Interviewer: The target is a chalcone isomerase family protein from Alteromonas.

Target sequence: MKKRSRITVIGLFFFGFLMNNNAYANKAVVEEHIGGAEVVGEARFEYFFWDVYDVKLYTPNGEYDPNGAFALSLTYLRDFDGRDIAERSVKEMRKQGQNDSAKLDDWLAQMSSIFPDVKEGQTLTGIAHKDSGHARFFLEDKQIGLVEDEEFTQAFFDIWLGEKTSEPKLRKRLLNR

Starting minibinder: QTELSPKAREIVEKFEALFKAFKNSGGKQEKEELDEFMYKYLMNAVDGFSEEEIEELKAAFAELRQQ

All structures and binding effects here are computed, not measured, and may be mistaken.

The first design is Y39F+E52D. What do the original residues touch?

Designer: The binder's Tyr39, on helix 2, rests against the target's Phe80, while its Glu52, on helix 3, has no lasting contact. Predicted binding is stronger, so this becomes the running best. Phe39 nestles among the target's Tyr47, Trp50, Val52, Arg78 and Phe80, and the binder's Phe19 now reaches the target's Phe49. Losing the hydroxyl may suit this largely nonpolar patch. Asp52 stays clear of the target, though the pairing leaves credit uncertain.

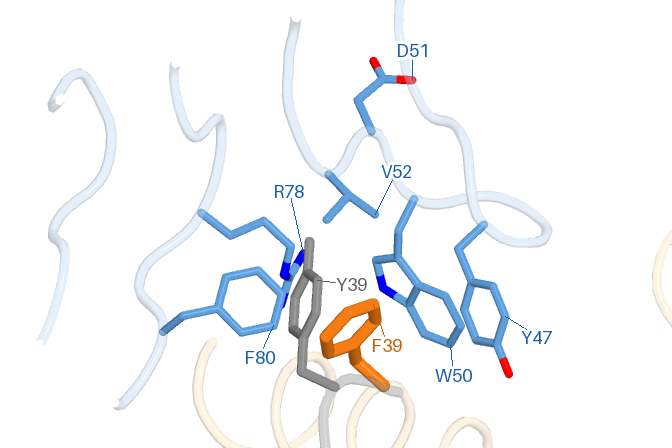
Y39F near the target's Tyr47, Trp50, Val52, Arg78 and Phe80, with the old side chain gray, the new one orange and target residues blue. Dashes in these pictures mark polar contacts in a single prediction; the text follows the consensus of the predictions, so the two can differ.

Interviewer: What about F19N, at that helix 1 residue touching the target's Phe49?

Designer: Predicted affinity falls. Asn19 makes no stable contact, probably because a small polar group cannot replace one ring lying against another.

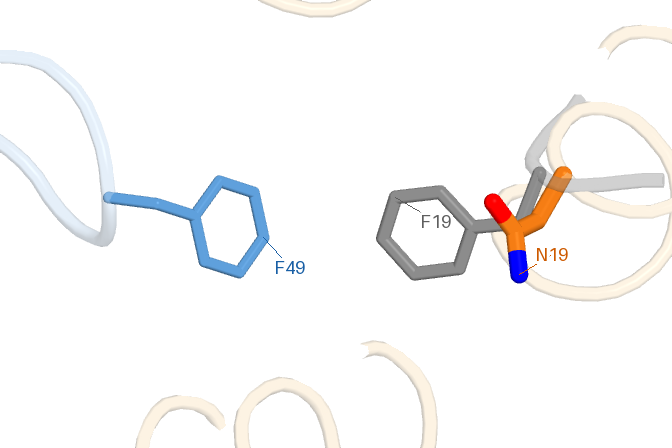
F19N with the target's Phe49.

Interviewer: And F19L+D47Q?

Designer: Along with the same ring, this changes the binder's Asp47, a loop residue grazing the target's Lys91 and Lys95. Computed binding goes down. Leu19 loses touch with Phe49, and Gln47 only brushes Lys91. Either the lost ring or the lost charge could be responsible.

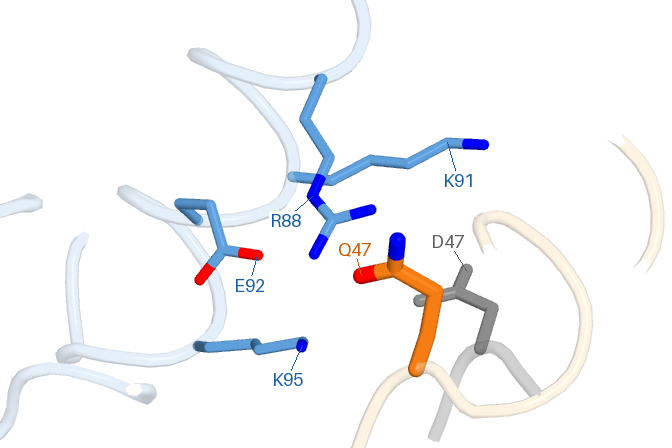
D47Q with the target's Arg88, Lys91, Glu92 and Lys95.

Interviewer: How does D47F do in place of that same aspartate?

Designer: It is predicted to bind better and is carried forward. The binder's Phe47 lies against Arg88, Lys91, Glu92 and Lys95 on a target helix. These residues have charged tips but hydrocarbon stems, which likely give a ring a good surface to cover.

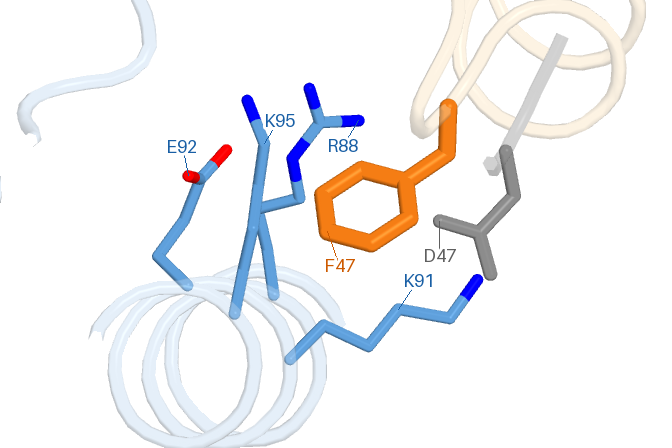
D47F with the target's Arg88, Lys91, Glu92 and Lys95.

Interviewer: Now F19L alone, with the binder's Phe19 still on the target's Phe49?

Designer: Predicted binding is far weaker, and no reliable bound arrangement emerges. Neither asparagine nor leucine stands in for this phenylalanine, which suggests that the ring's size and shape matter, perhaps also for holding the binder's helices together.

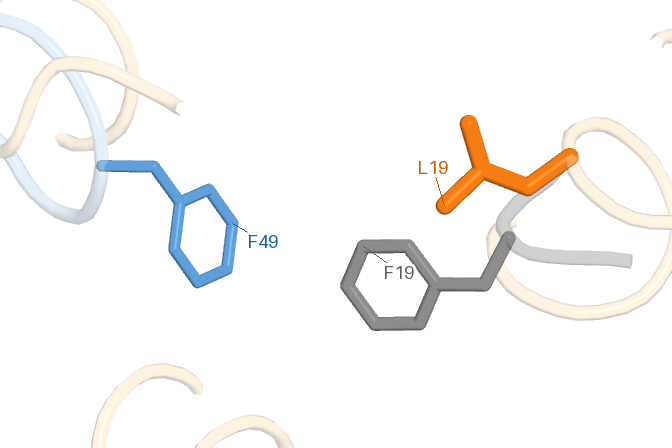
F19L, overlaid on the earlier design's pose, with the target's Phe49.

Interviewer: What happens with I54K?

Designer: The binder's Ile54, on helix 3, leans on the target's Phe48. Predicted affinity is about the same, so the running best stands. Lys54 keeps that contact and adds a salt bridge to the target's Glu167. The bridge may only offset the loss of a compact hydrophobic side chain.

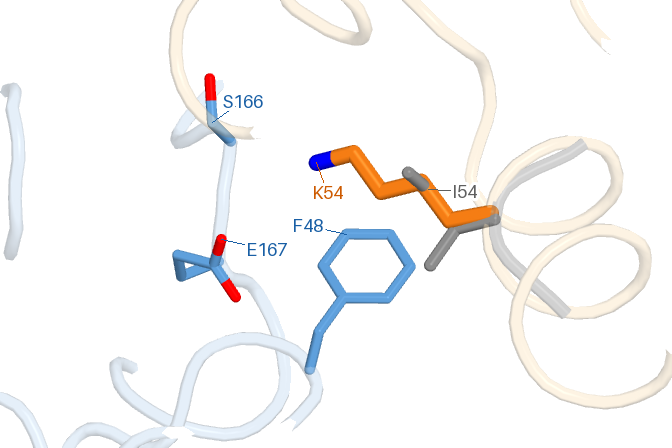
I54K with the target's Phe48, Ser166 and Glu167.

Interviewer: And the pair V46T+F61L?

Designer: The binder's Val46, on helix 2, touches the target's Tyr47, and its Phe61, on helix 3, covers the target's Phe48 and Phe49. Predicted affinity rises, and both substitutions are kept. Thr46 hydrogen-bonds to Tyr47 and meets Phe48, while Leu61 retains both rings. The binder's Lys58 gains a hydrogen bond to the Phe48 backbone, and its Asn44 one to the target's Lys91, though its Lys40 loses a salt bridge to the target's Asp84. The added hydroxyl or the smaller leucine may let the loop seat more closely, but their effects cannot be separated.

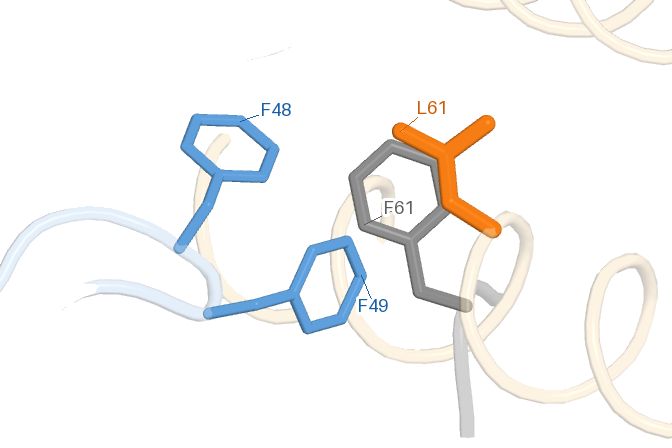
F61L with the target's Phe48 and Phe49.

Interviewer: What does F39I do?

Designer: The binder's Phe39 now sits against the target's Trp50, Val52, Arg78 and Phe80. With isoleucine, computed binding goes down sharply. The binder shifts, and Ile39 touches the target's Phe80 and Asp84 instead. A short, branched side chain probably cannot fill the space a flat ring does.

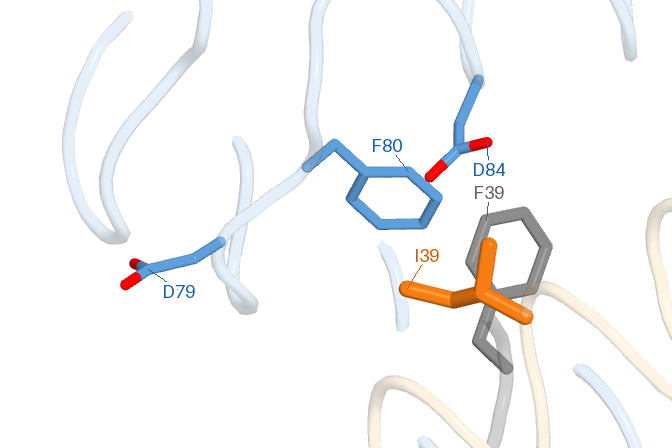
F39I, with the old binder overlaid on the new pose, near the target's Asp79, Phe80 and Asp84.

Interviewer: How about E36R?

Designer: The binder's Glu36, on helix 2, only skims the target's Arg78 in the running best. Predicted affinity is much lower. Arg36 finds no steady partner, and the binder's Thr46 and Ile54 slip off the target's Phe48. Placing a positive charge near Arg78 plausibly causes repulsion, so even a glancing contact can matter.

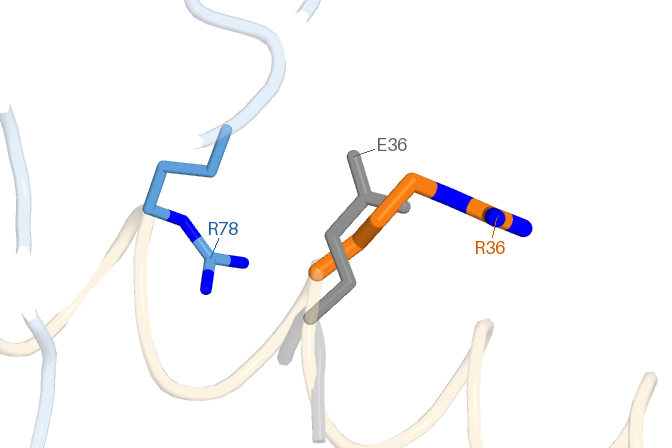
E36R with the target's Arg78.

Interviewer: And D35E+F39E?

Designer: Besides the ring at binder position 39, this replaces its neighbour Asp35, which lies against the target's Trp50, hydrogen-bonds to it and forms a salt bridge with Arg78. The design is predicted to bind far worse, with no dependable placement on the target. Burying a charge in the ring's place is likely costly, though lengthening the acid at 35 may hurt too.

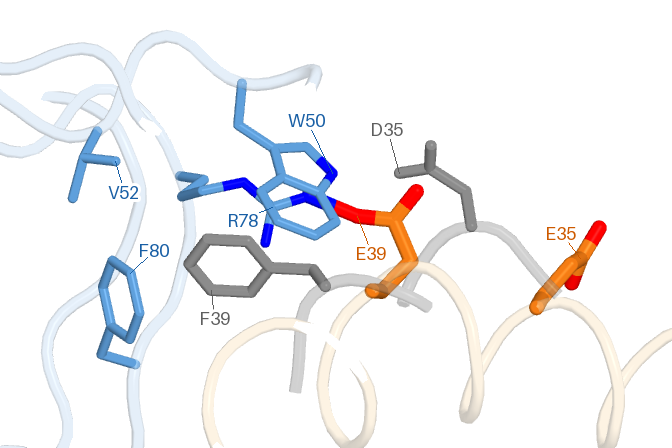
D35E+F39E with the target's Trp50, Val52, Arg78 and Phe80.

Interviewer: What about F39W, at the same site between the target's Trp50 and Phe80?

Designer: Predicted affinity falls steeply. Trp39 touches the same residues as phenylalanine, but the binder's Asp35 loses its hydrogen bond and packing with Trp50. The larger ring may crowd that neighbour out. Of the residues tried here, phenylalanine appears to fit most closely.

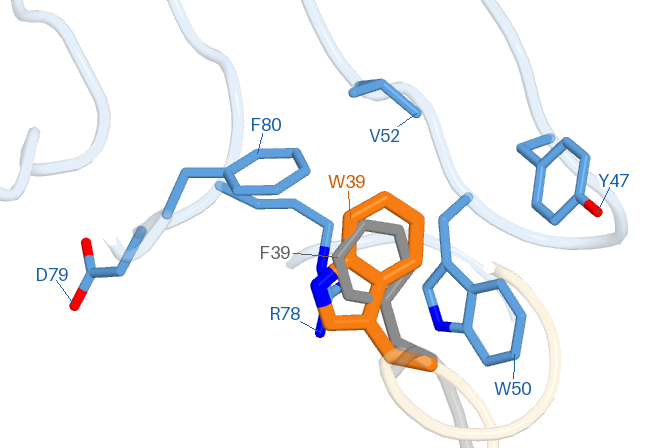
F39W with the target's Tyr47, Trp50, Val52, Arg78 and Phe80.

Interviewer: How does N44H+F47D fare?

Designer: The binder's Asn44, on helix 2, hydrogen-bonds to the target's Lys91, and its Phe47 covers the target helix from Arg88 to Lys95. Predicted binding is much weaker, and the running best is unchanged. His44 hardly reaches Lys91, and Asp47 contacts only that lysine. This fits the earlier preference for a ring over aspartate, though the histidine may share the blame.

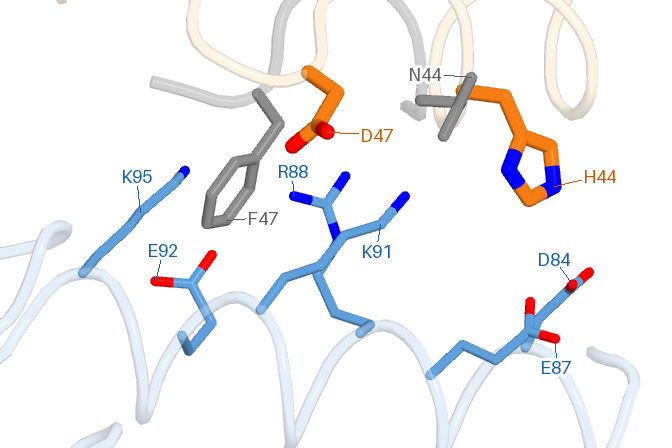
N44H+F47D with the target's Arg88, Lys91, Glu92 and Lys95.

Interviewer: And M38E?

Designer: The binder's Met38, on helix 2, lies against the target's Phe49 and Trp50. Computed binding goes down a long way, and the complex has no convincing arrangement. Glutamate would probably have to shed water beside those rings, with little to compensate its charge.

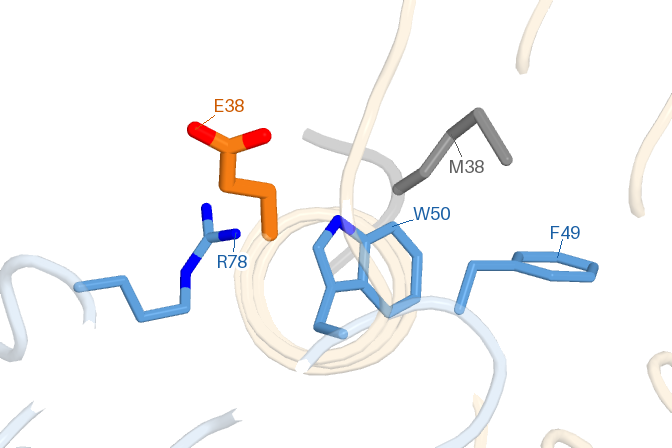
M38E, overlaid on the earlier design's pose, with the target's Phe49, Trp50 and Arg78.

Interviewer: What does I54K do now that the binder carries Thr46 and Leu61?

Designer: The binder's Ile54 still rests on the target's Phe48. This time predicted affinity is higher, giving a new running best. Lys54 again pairs with the target's Glu167 and touches Phe48, but it also reaches the target's Tyr47. The binder's Lys40 regains its bridge to the target's Asp84, while its Asn44 loses the bond to Lys91. The intervening substitutions may position the lysine's stem better, so the same change can have different effects in different surroundings.

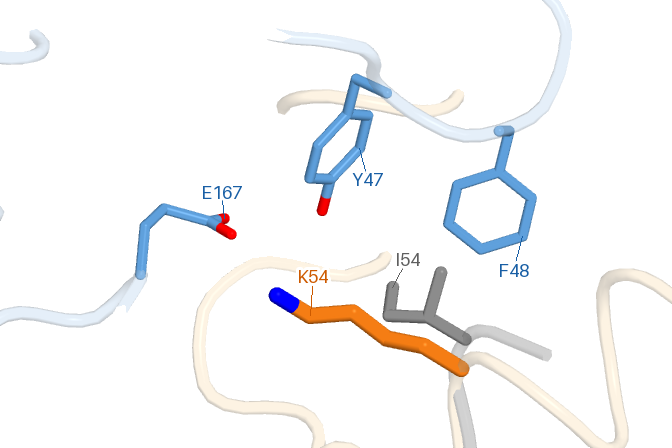
I54K with the target's Tyr47, Phe48 and Glu167.

Interviewer: What about L57V?

Designer: The binder's Leu57, on helix 3, also presses on the target's Phe48. Predicted binding is weaker. Val57 keeps the contact, but the adjacent Lys58 loses its hydrogen bond to the Phe48 backbone. Valine is shorter and less suited to helices, which may loosen the fit.

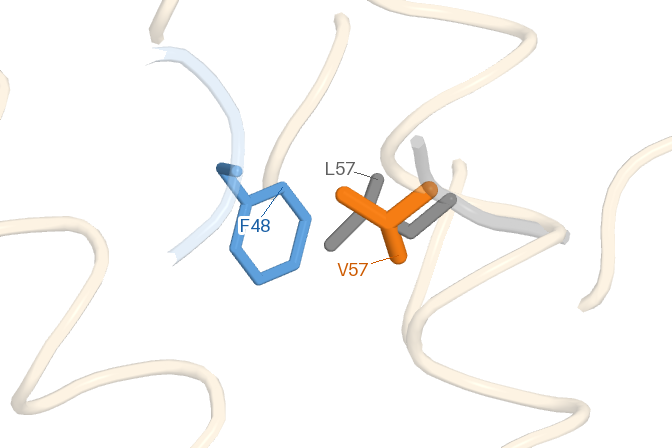
L57V with the target's Phe48.

Interviewer: And Q1D?

Designer: Gln1, at the binder's N-terminus, has no regular contact with the target. Computed binding is essentially unchanged, and the substitution is not kept. Asp1 also stays off the target, which likely explains the indifference.

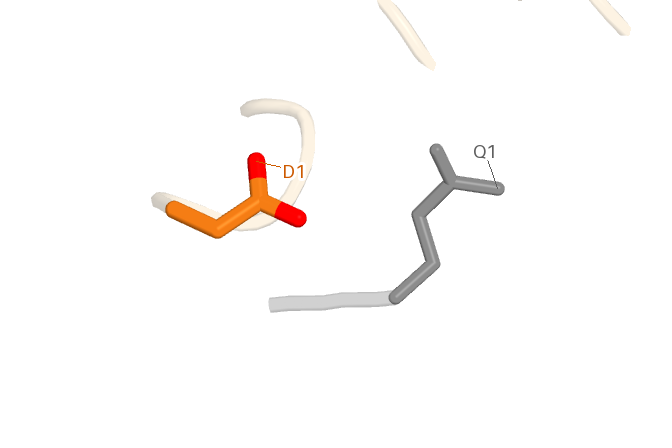
Q1D, with the old binder overlaid on the new pose and no target residue near enough to draw.

Interviewer: What happens with L57N+L61M?

Designer: Both binder leucines touch the target's Phe48, and Leu61 also meets Phe49. Predicted affinity is far lower, and no credible bound structure results. Polar asparagine seems a poor partner for Phe48, but the methionine's share is unknown.

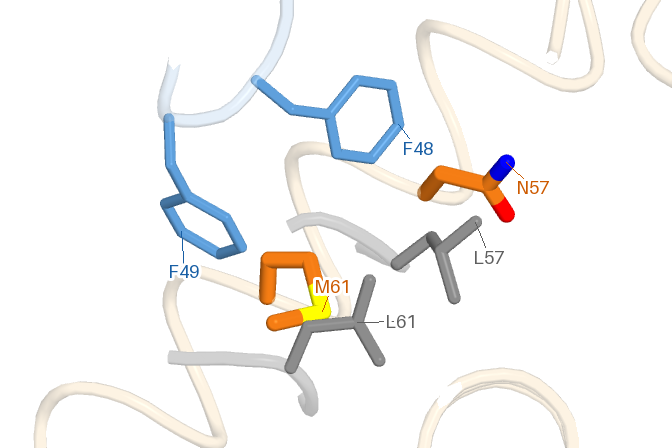
L57N+L61M, overlaid on the earlier design's pose, with the target's Phe48 and Phe49.

Interviewer: Which design is best overall?

Designer: The one carrying Y39F+V46T+D47F+E52D+I54K+F61L. It is predicted to bind far better than the start, with a confidently modelled interface.

Final sequence: QTELSPKAREIVEKFEALFKAFKNSGGKQEKEELDEFMFKYLMNATFGFSEDEKEELKAALAELRQQ

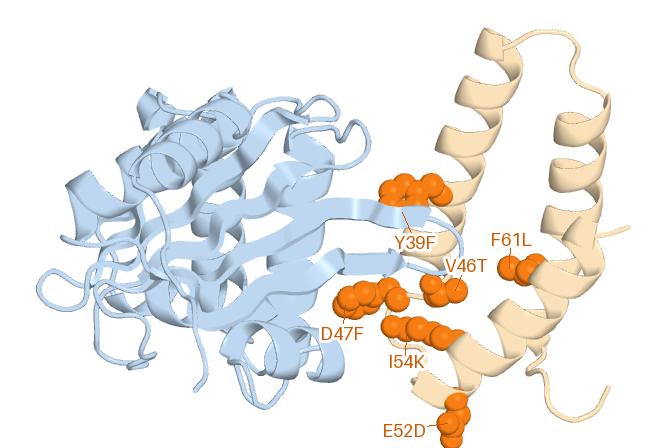
The final complex, with the target pale blue, the binder pale orange and side chains that differ from the start as orange spheres.

Interviewer: So what does this target want from a binder?

Designer: The predictions favor close, nonpolar cover for the target's aromatic stretch of Tyr47, Phe48, Phe49 and Trp50. The binder supplies it through Met38, Leu42, Met43, Leu57 and Leu61. They also favor phenylalanine at binder position 39, between the target's Trp50 and Phe80, and at 47, across the stems of the target's Arg88, Lys91, Glu92 and Lys95. Phe19 is worth keeping in the binder, although it makes no steady contact in the final model.

Around that core, the predictions favor matched polar partners. The binder's Asp35 and Glu36 pair with the target's Arg78, its Lys40 with Asp81 and Asp84, and its Lys54 with Glu167. The binder's Thr46 hydrogen-bonds to the target's Tyr47, and its Lys58 to the Phe48 backbone.

They disfavor charged or polar replacements for the binder's core hydrophobic residues, a positive charge at 36, smaller side chains at 19 or 57, and anything tried at 39 that is smaller or bulkier than phenylalanine.